The target is a STAS/SEC14 domain-containing protein from Pontibacter.

Target sequence: MMISRNNTSEVRFDPLHDRLQVHCSRSFDSAGFRSSLLEALTFAKAHYVKHWLLDLREIGELSEEDETWVYAQLFPEMMMTLGEENYLAVLIPEPCYQHLLKESGAEGLTSYNSFIIIHNFYEPEKAHAWLNRRSPHAA

Starting nanobody, numbered sequentially like the target: QVQLQESGGGLVEAGGSLRLSCLGSGLLSNFLSVGWFRQAPGKEREFVASIDVIGSSTNYADSVKGRFTISRDNAKNTVYLQMSSLKPEDTAVYYCAGRGLTSPNVWGQGTQVTVSS

Structure prediction before any mutation:
């Protein structure tokens, strides 16, 4: 189900898996990206959706400014309105994934923020499986 | 890009304590999490501890759990690693790292910790 679409990003809701899916295209721009995430958040608040797939495989790394915006603006709003145990799977290009793994080991692929739990993937199947398990690891 | 600077390393006897500090040239809150890693001679870099910037959740490697404590002081823009009950196998270069959502880690230059038996 399409929620929103602009030049840079598409937001879909998968009612079967209760999941928001944000796909960023090669025509990336920050305003479009941020607008799409805010529209996704509006939908999540209205429908209590706590599982997110962010597909960045076409763009790779976000800029420092966009990452800071996510941590400083988007995440606090998610925490305040949706509470704990929001899950965010992030699909990145395989070279980016392998670099992150090499630098930090398996621990570097996951953030155990008690409000927003994040894991990086390069394989869509693994990202989907991770979100389907709904497994917060308290370890 | 933010630069990280570790301090507080040194030589300490087994059973002793040491406190490491990680200071950022920019706000550490611009990272998803800040953590400590270590690398002993001839070994791969390994995770030690991390603290998320939002929510202050912590995570520890099994080898240090109960002996090391990670904390942060937002007013001083600093993350600390309090190490106690130190063992010779804790001898390593300790690195502070800032983690982003999609980008490679930002690493400090490292500080040597040597635990004598």
């Amino acid at each position: 189900m399409m929620i929103s679409r602009n030049n840079t990003s598409e937001v879909r809701f998968d009612p079967l898996h209760d999941r928001l899916q944000v796909h960023c295209s090669r025509s990336f721009d920050s305003a479009g990206f941020r607008s799409s995430l805010l529209e996704a958040l509006t939908f999540a608040k209205a429908h209590y959706v706590k599982h997110w797939l962010l597909d960045l495989r076409e763009i790779g790394e976000l800029s420092e400014e966009d990452e800071t915006w996510v941590y400083a603006q988007l995440f606090p709003e998610m925490m305040m309105t949706l509470g704990e145990e929001n899950y965010l799977a992030v699909l990145i290009p395989e070279p980016c994934y392998q670099h992150l793994l090499k630098e930090s080991g398996a621990e570097g692929l996951t953030s155990y923020n008690s409000f927003i739990i994040i894991h990086n993937f390069y394989e869509p199947e693994k990202a989907h499986a991770w979100l389907n398990r709904r497994s917060p690891h308290a370890a | 890009q933010v630069q990280l600077q570790e301090s507080g390393g040194g030589l300490v006897e087994a059973g002793g304590s040491l406190r490491l500090s990680c200071l950022g040239s920019g706000l550490l809150s611009n990272f998803l999490s800040v953590g400590w890693f270590r690398q002993a001679p001839g070994k791969e870099r390994e995770f030690v501890a991390s603290i998320d910037v939002i929510g202050s959740s912590t995570n520890y490697a099994d080898s240090v759990k109960g002996r090391f404590t990670i904390s942060r002081d937002n007013a001083k823009n600093t993350v600390y690693l309090q190490m106690s009950s130190l063992k010779p196998e804790d001898t390593a270069v300790y690195y502070c790292a800032g983690r982003g959502l999609t980008s490679p880690n930002v690493w400090g230059q490292g500080t040597q910790v040597t635990v004598s038996s």

All structures and binding effects described here were predicted by computation, and none was measured.

## Trial 1: Gly100Arg and Thr102Leu

Combining Gly100Arg and Thr102Leu in the binder's CDR3 was disfavored by the calculation, so the starting design was kept. Arg100 formed a salt bridge with target Glu64, but Leu102 lacked threonine's hydrogen-bonding hydroxyl, and neighboring Leu101 lost contact with target Val90 and Asn120. Neither substitution could be blamed alone.

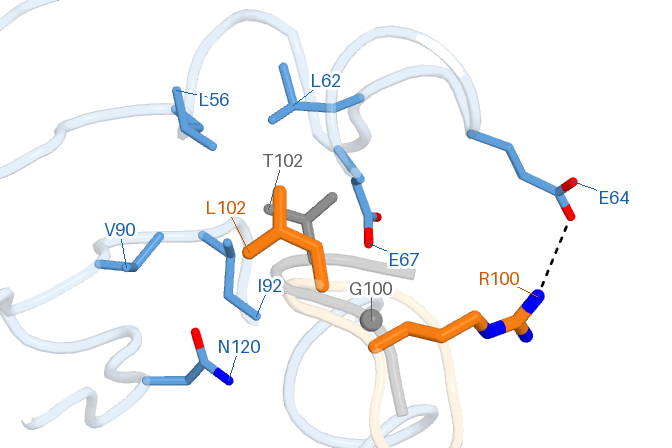
Gly100Arg and Thr102Leu near target Leu62, Glu64 and Glu67, with old side chains gray, new ones orange and target residues blue. Each close-up shows one of several predicted models, with close polar atoms joined by dashes; the description keeps to bonds found in a majority of the models.

## Trial 2: Arg99Lys

The calculation was indifferent to Arg99Lys in CDR3, and arginine stayed. Lysine preserved the positive charge and the hydrogen bond to the target's Gly108 backbone, while trading target Asn120 for the backbone of Thr110.

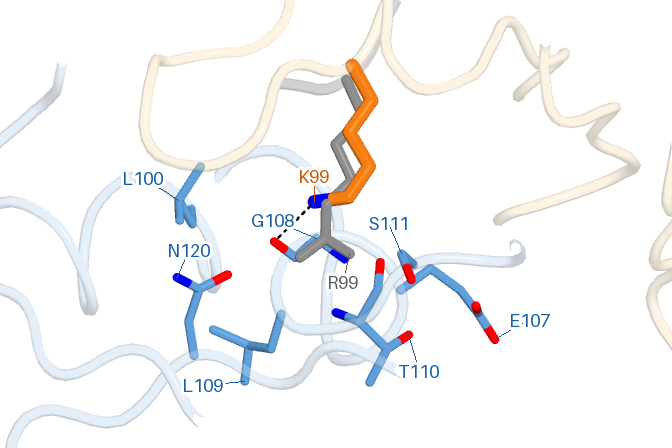
Arg99Lys beside target Gly108, Leu109 and Thr110.

## Trial 3: Ile54Leu

Ile54Leu in CDR2 made little difference and was not adopted. Isoleucine lay against target Tyr71 and Met79, and leucine against Phe75, Met79 and Ile116, apparently an even exchange of hydrophobic contacts.

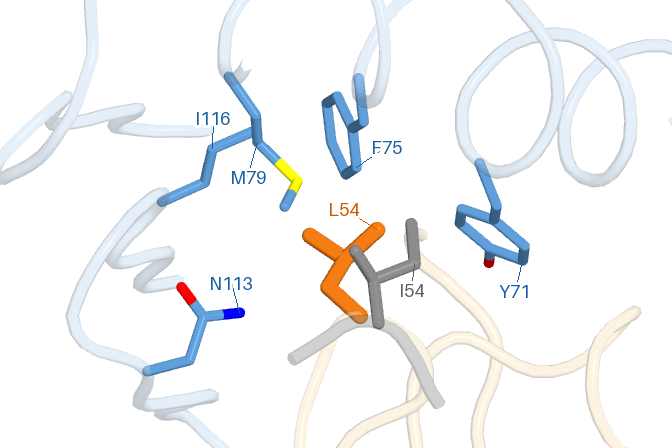
Ile54Leu among target Tyr71, Phe75, Met79 and Ile116.

## Trial 4: Leu101Asn

The CDR3 substitution Leu101Asn was strongly disfavored and discarded. Leucine had nestled among target Tyr71, Val90 and Ile118, with its backbone hydrogen-bonded to Glu67, Tyr71 and Asn120. The variant could not be placed reliably, probably because a polar amide is costly to bury among hydrophobic side chains.

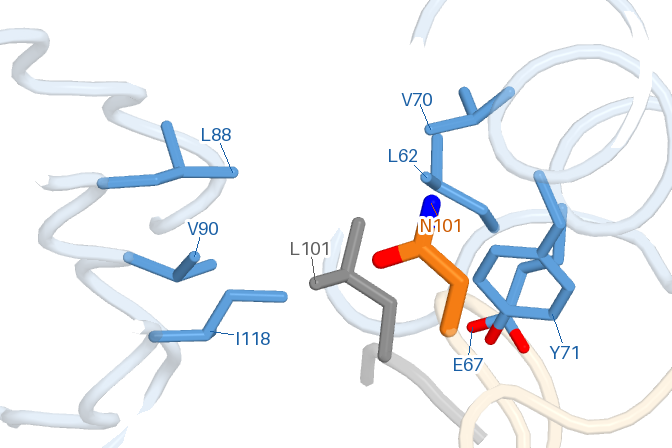
Leu101Asn laid onto the earlier design's pose, near target Tyr71, Val90 and Ile118.

## Trial 5: Gly100Tyr

Gly100Tyr in CDR3 was favored by the calculation and gave the best design so far. Glycine had only grazed the target, whereas tyrosine rested against its helical Glu64 and Glu67. Glutamate has nonpolar carbons beneath its charged tip, and covering them with a ring may explain the gain.

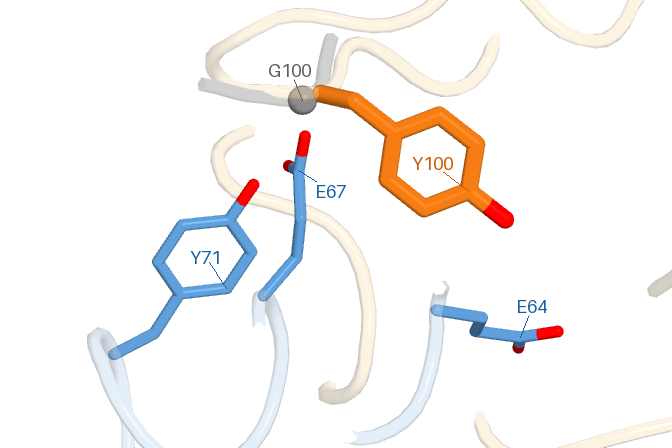
Gly100Tyr with target Glu64, Glu67 and Tyr71.

## Trial 6: Ile54Gln

On this new background, Ile54Gln was roughly neutral and was set aside. Glutamine gave up isoleucine's contacts with target Met79 and Asn113, while binder Ser57 came against Asn113. The isoleucine therefore seemed dispensable.

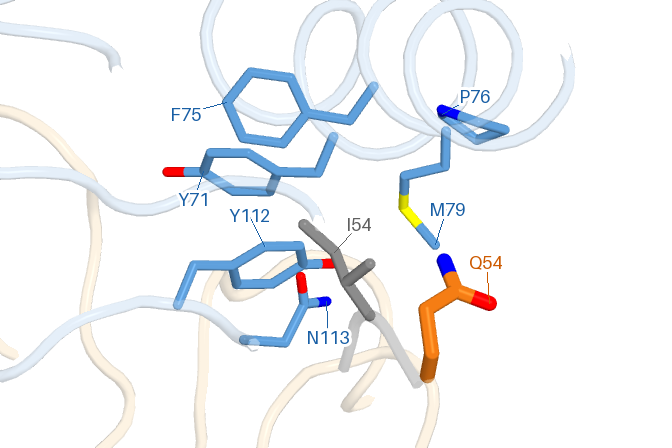
Ile54Gln near target Phe75, Met79 and Asn113.

## Trial 7: Leu32His and Thr102Leu

Pairing Leu32His in CDR1 with Thr102Leu was heavily disfavored, and both were dropped. No dependable model of the complex emerged. Leu32 had contacted target Tyr71 and Ile118, where the more polar histidine may fit poorly, but Thr102's hydroxyl was removed at the same time.

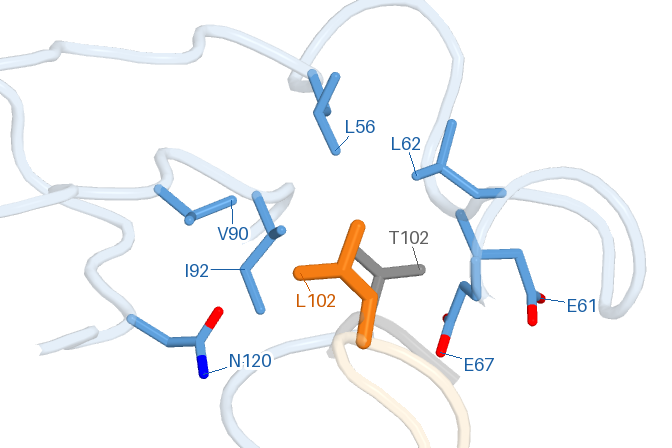
Thr102Leu near target Leu62, Glu67 and Ile92.

## Trial 8: Val53Thr and Tyr100Arg

The calculation disfavored Val53Thr in CDR2 together with Tyr100Arg, leaving the best design so far unchanged. Neither residue at position 53 engaged the target steadily. The likelier cause was Arg100, which, despite its complementary charge, failed to replace tyrosine's contacts with target Glu64 and Glu67.

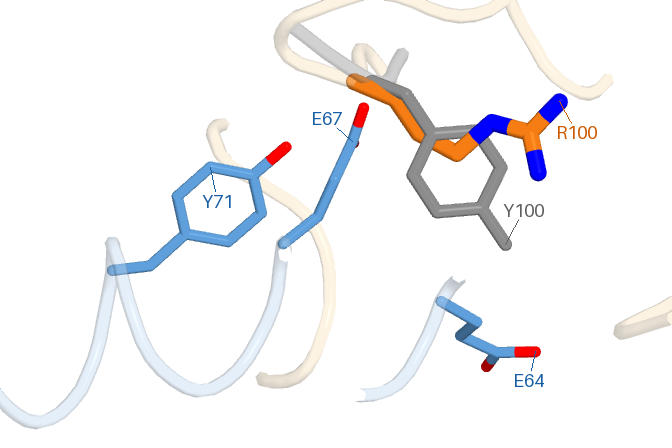
Tyr100Arg beside target Glu64, Glu67 and Tyr71.

## Trial 9: Pro104Asn

Pro104Asn in CDR3 was disfavored, so proline remained. Asparagine kept the contact with target His99 and added a hydrogen bond to it, while binder Arg99 shifted from target Leu109 to Thr110. These contacts do not explain the result, although proline's rigidity may have supported the loop.

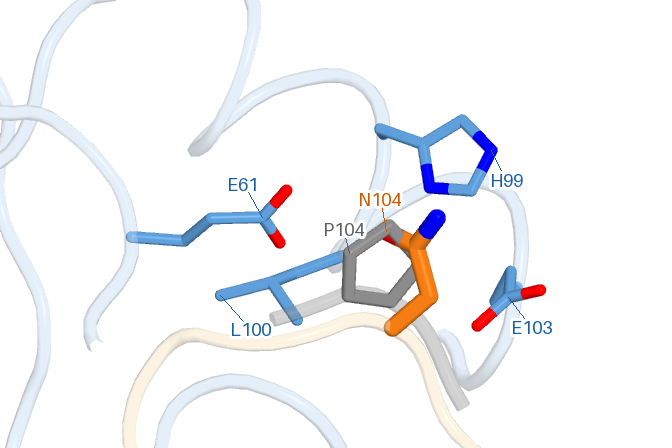
Pro104Asn near target Glu61, His99 and Glu103.

## Trial 10: Arg99Asn, Leu101Asp, Thr102Asp and Ser103Asp

Rewriting CDR3 with Arg99Asn, Leu101Asp, Thr102Asp and Ser103Asp was strongly disfavored, and none was kept. The binder had no reliable placement. Plausibly, the aspartates repelled target Glu61, Glu64 and Glu67, and Asp101 brought charge to a hydrophobic site.

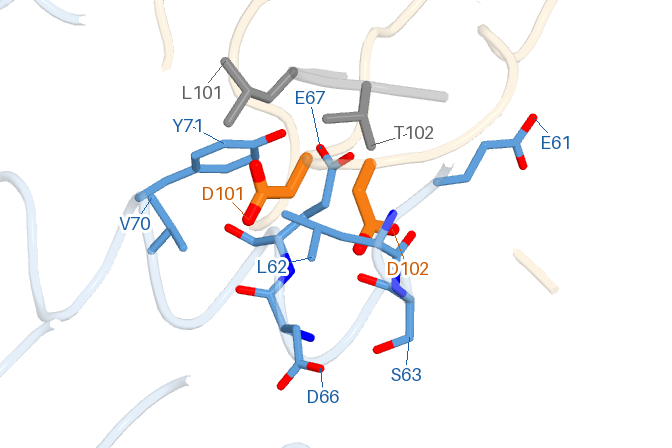
Leu101Asp and Thr102Asp laid onto the earlier design's pose, near target Glu61, Glu67 and Tyr71.

## Trial 11: Ser103Arg

The calculation favored Ser103Arg in CDR3, which joined Tyr100 in the best design so far. Arginine retained serine's hydrogen bond to the target's Leu62 backbone, formed a salt bridge with Glu61, and stretched along Leu62, Ser63, Glu64 and Glu67. A long, positive side chain appeared to suit this acidic surface.

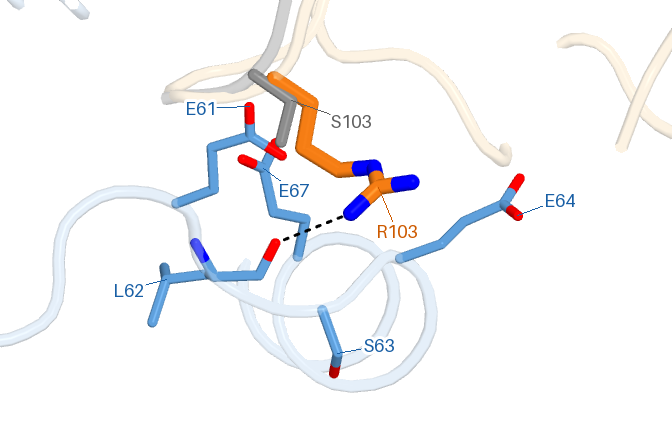
Ser103Arg alongside target Glu61, Leu62, Glu64 and Glu67.

## Trial 12: Gly55Val, Tyr100Gly, Arg103Ser and Asn105Ser

Gly55Val in CDR2, combined with Tyr100Gly, Arg103Ser and Asn105Ser in CDR3, was disfavored and not retained. Val55 reached target Met79, Asn113 and Phe115, while Ser105 lost the hydrogen bond to target Ser104. Undoing both earlier gains stripped contacts around target Glu61 and Glu64, probably outweighing anything valine offered.

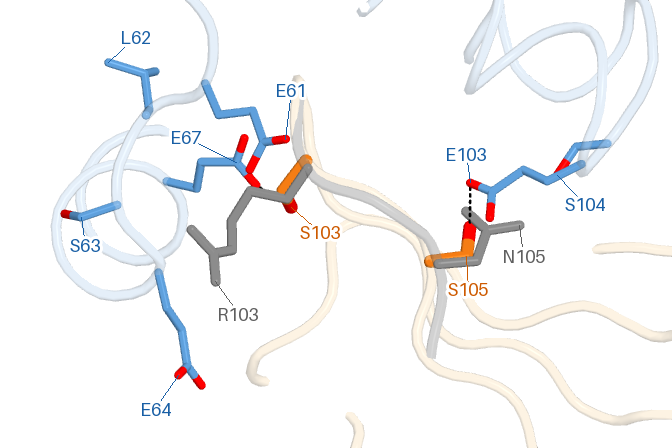
Arg103Ser and Asn105Ser with target Glu61, Glu67, Glu103 and Ser104.

## Trial 13: Ser29Asp and Leu32Ser

Together, the CDR1 substitutions Ser29Asp and Leu32Ser were sharply disfavored and discarded. Position 29 stayed at the fringe of the interface. Ser32 still met target Tyr71 but no longer reached Ile118, suggesting a cost in hydrophobic contact, though the added negative charge could also have contributed.

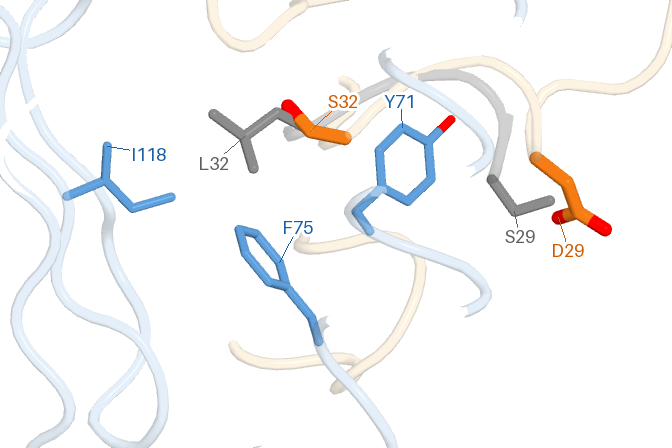
Ser29Asp and Leu32Ser with target Tyr71, Phe75 and Ile118.

## Trial 14: Phe31Trp and Ile54Tyr

Phe31Trp in CDR1 with Ile54Tyr was neither favored nor disfavored, and the pair was left out. Like phenylalanine, Trp31 merely brushed target Tyr71. Tyr54 stayed against target Met79 but exchanged other nonpolar contacts for a hydrogen bond to the Tyr71 backbone.

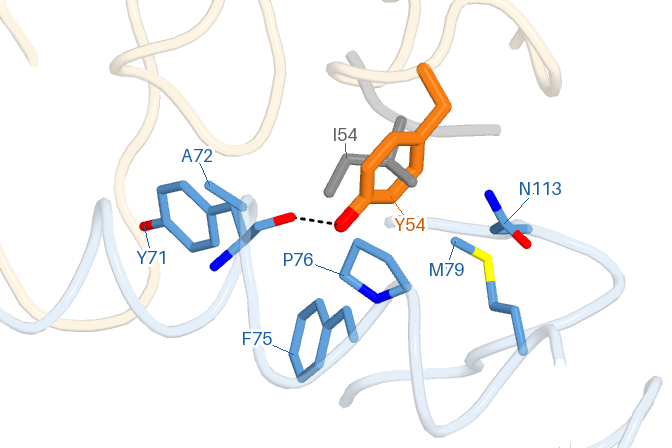
Ile54Tyr near target Tyr71, Phe75 and Met79.

## Trial 15: Ser50Thr, Gly55Val, Asn59His and Thr102Val

Ser50Thr, Gly55Val and Asn59His in CDR2, with Thr102Val in CDR3, were favored as a set and carried forward. Thr50 and Val55 gained contact with target Tyr112 and Met79, respectively, and His59 remained against Tyr112. Val102 gave up the hydroxyl's hydrogen bonds but sat among target Leu56, Glu61, Leu62 and Ile92, keeping its backbone bond to Glu67. Valine, shaped like threonine, may suit this largely nonpolar pocket, but its contribution was not isolated.

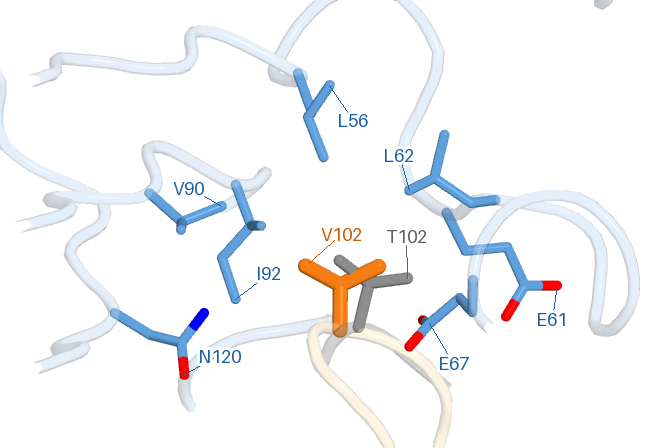
Thr102Val among target Leu56, Leu62, Glu67 and Ile92.

## Trial 16: Arg103Ser

The reversion Arg103Ser left the prediction essentially unchanged, and Arg103 stayed. Serine preserved hydrogen bonding to target Leu62 and Glu67. On this background arginine had lacked its salt bridge to target Glu61, which may explain why its earlier advantage faded.

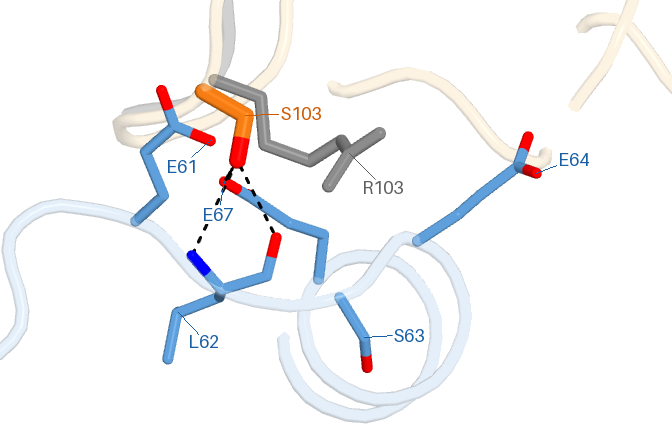
Arg103Ser beside target Glu61, Leu62 and Glu67.

## Trial 17: Leu32Glu

Leu32Glu in CDR1 was disfavored by the calculation and dropped. Glutamate still touched target Tyr71 and gained a hydrogen bond to Ser111, but lost Phe75 and Ile118. This single substitution gave the clearest evidence that position 32 preferred a hydrophobic side chain.

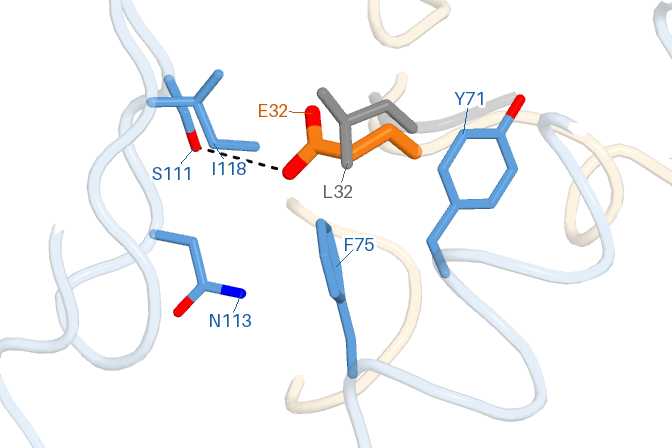
Leu32Glu with target Tyr71, Phe75, Ser111 and Ile118.

## Trial 18: Phe31Leu and Ile54Leu

The calculation favored Phe31Leu combined with Ile54Leu, and both were kept. Leu54 exchanged target Tyr71 for Pro76 while holding Phe75 and Met79, and Leu31 remained peripheral. Because Ile54Leu alone had been neutral earlier, the gain may have depended on Leu31 or the changed background; the contacts did not settle which.

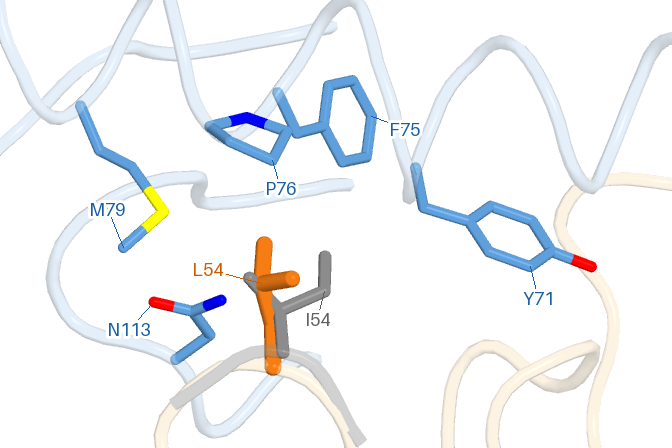
Ile54Leu near target Phe75, Pro76 and Met79.

## What the target wants from a binder

The best design overall carried Phe31Leu, Ser50Thr, Ile54Leu, Gly55Val, Asn59His, Gly100Tyr, Thr102Val and Ser103Arg. It was strongly favored over the start, with a confidently predicted interface.

Final sequence: QVQLQESGGGLVEAGGSLRLSCLGSGLLSNLLSVGWFRQAPGKEREFVATIDVLVSSTHYADSVKGRFTISRDNAKNTVYLQMSSLKPEDTAVYYCAGRYLVRPNVWGQGTQVTVSS

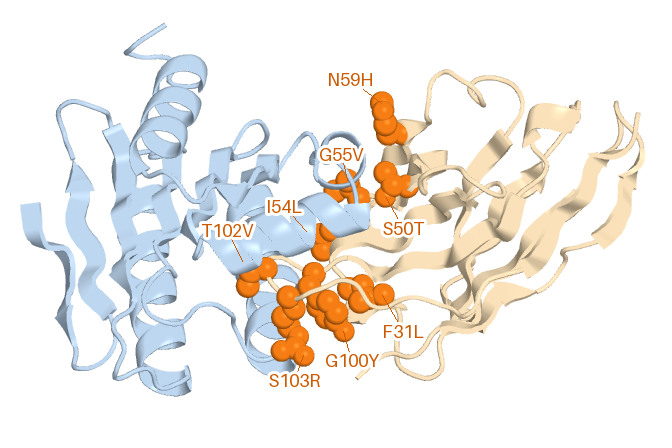
The final complex, with the target pale blue, the binder pale orange and side chains differing from the start as orange spheres.

The predictions favored a hydrophobic center, with binder Leu101 against target Val90 and Ile118, and binder Leu32 against target Tyr71 and Ile118. Around it, they favored tyrosine at binder position 100, compact valine or threonine at 102 and proline at 104, with the CDR3 backbone hydrogen-bonding to target Glu67. Arginine at 103 helped in one background but matched serine in another. In CDR2, the favored combination covered target Met79 and Tyr112, while binder position 54 tolerated varied side chains.

The calculation argued against polar or charged replacements for Leu32 and Leu101, and against clustered aspartates in CDR3. Arg100 and Leu102 appeared only in disfavored combinations, although neither was tested alone.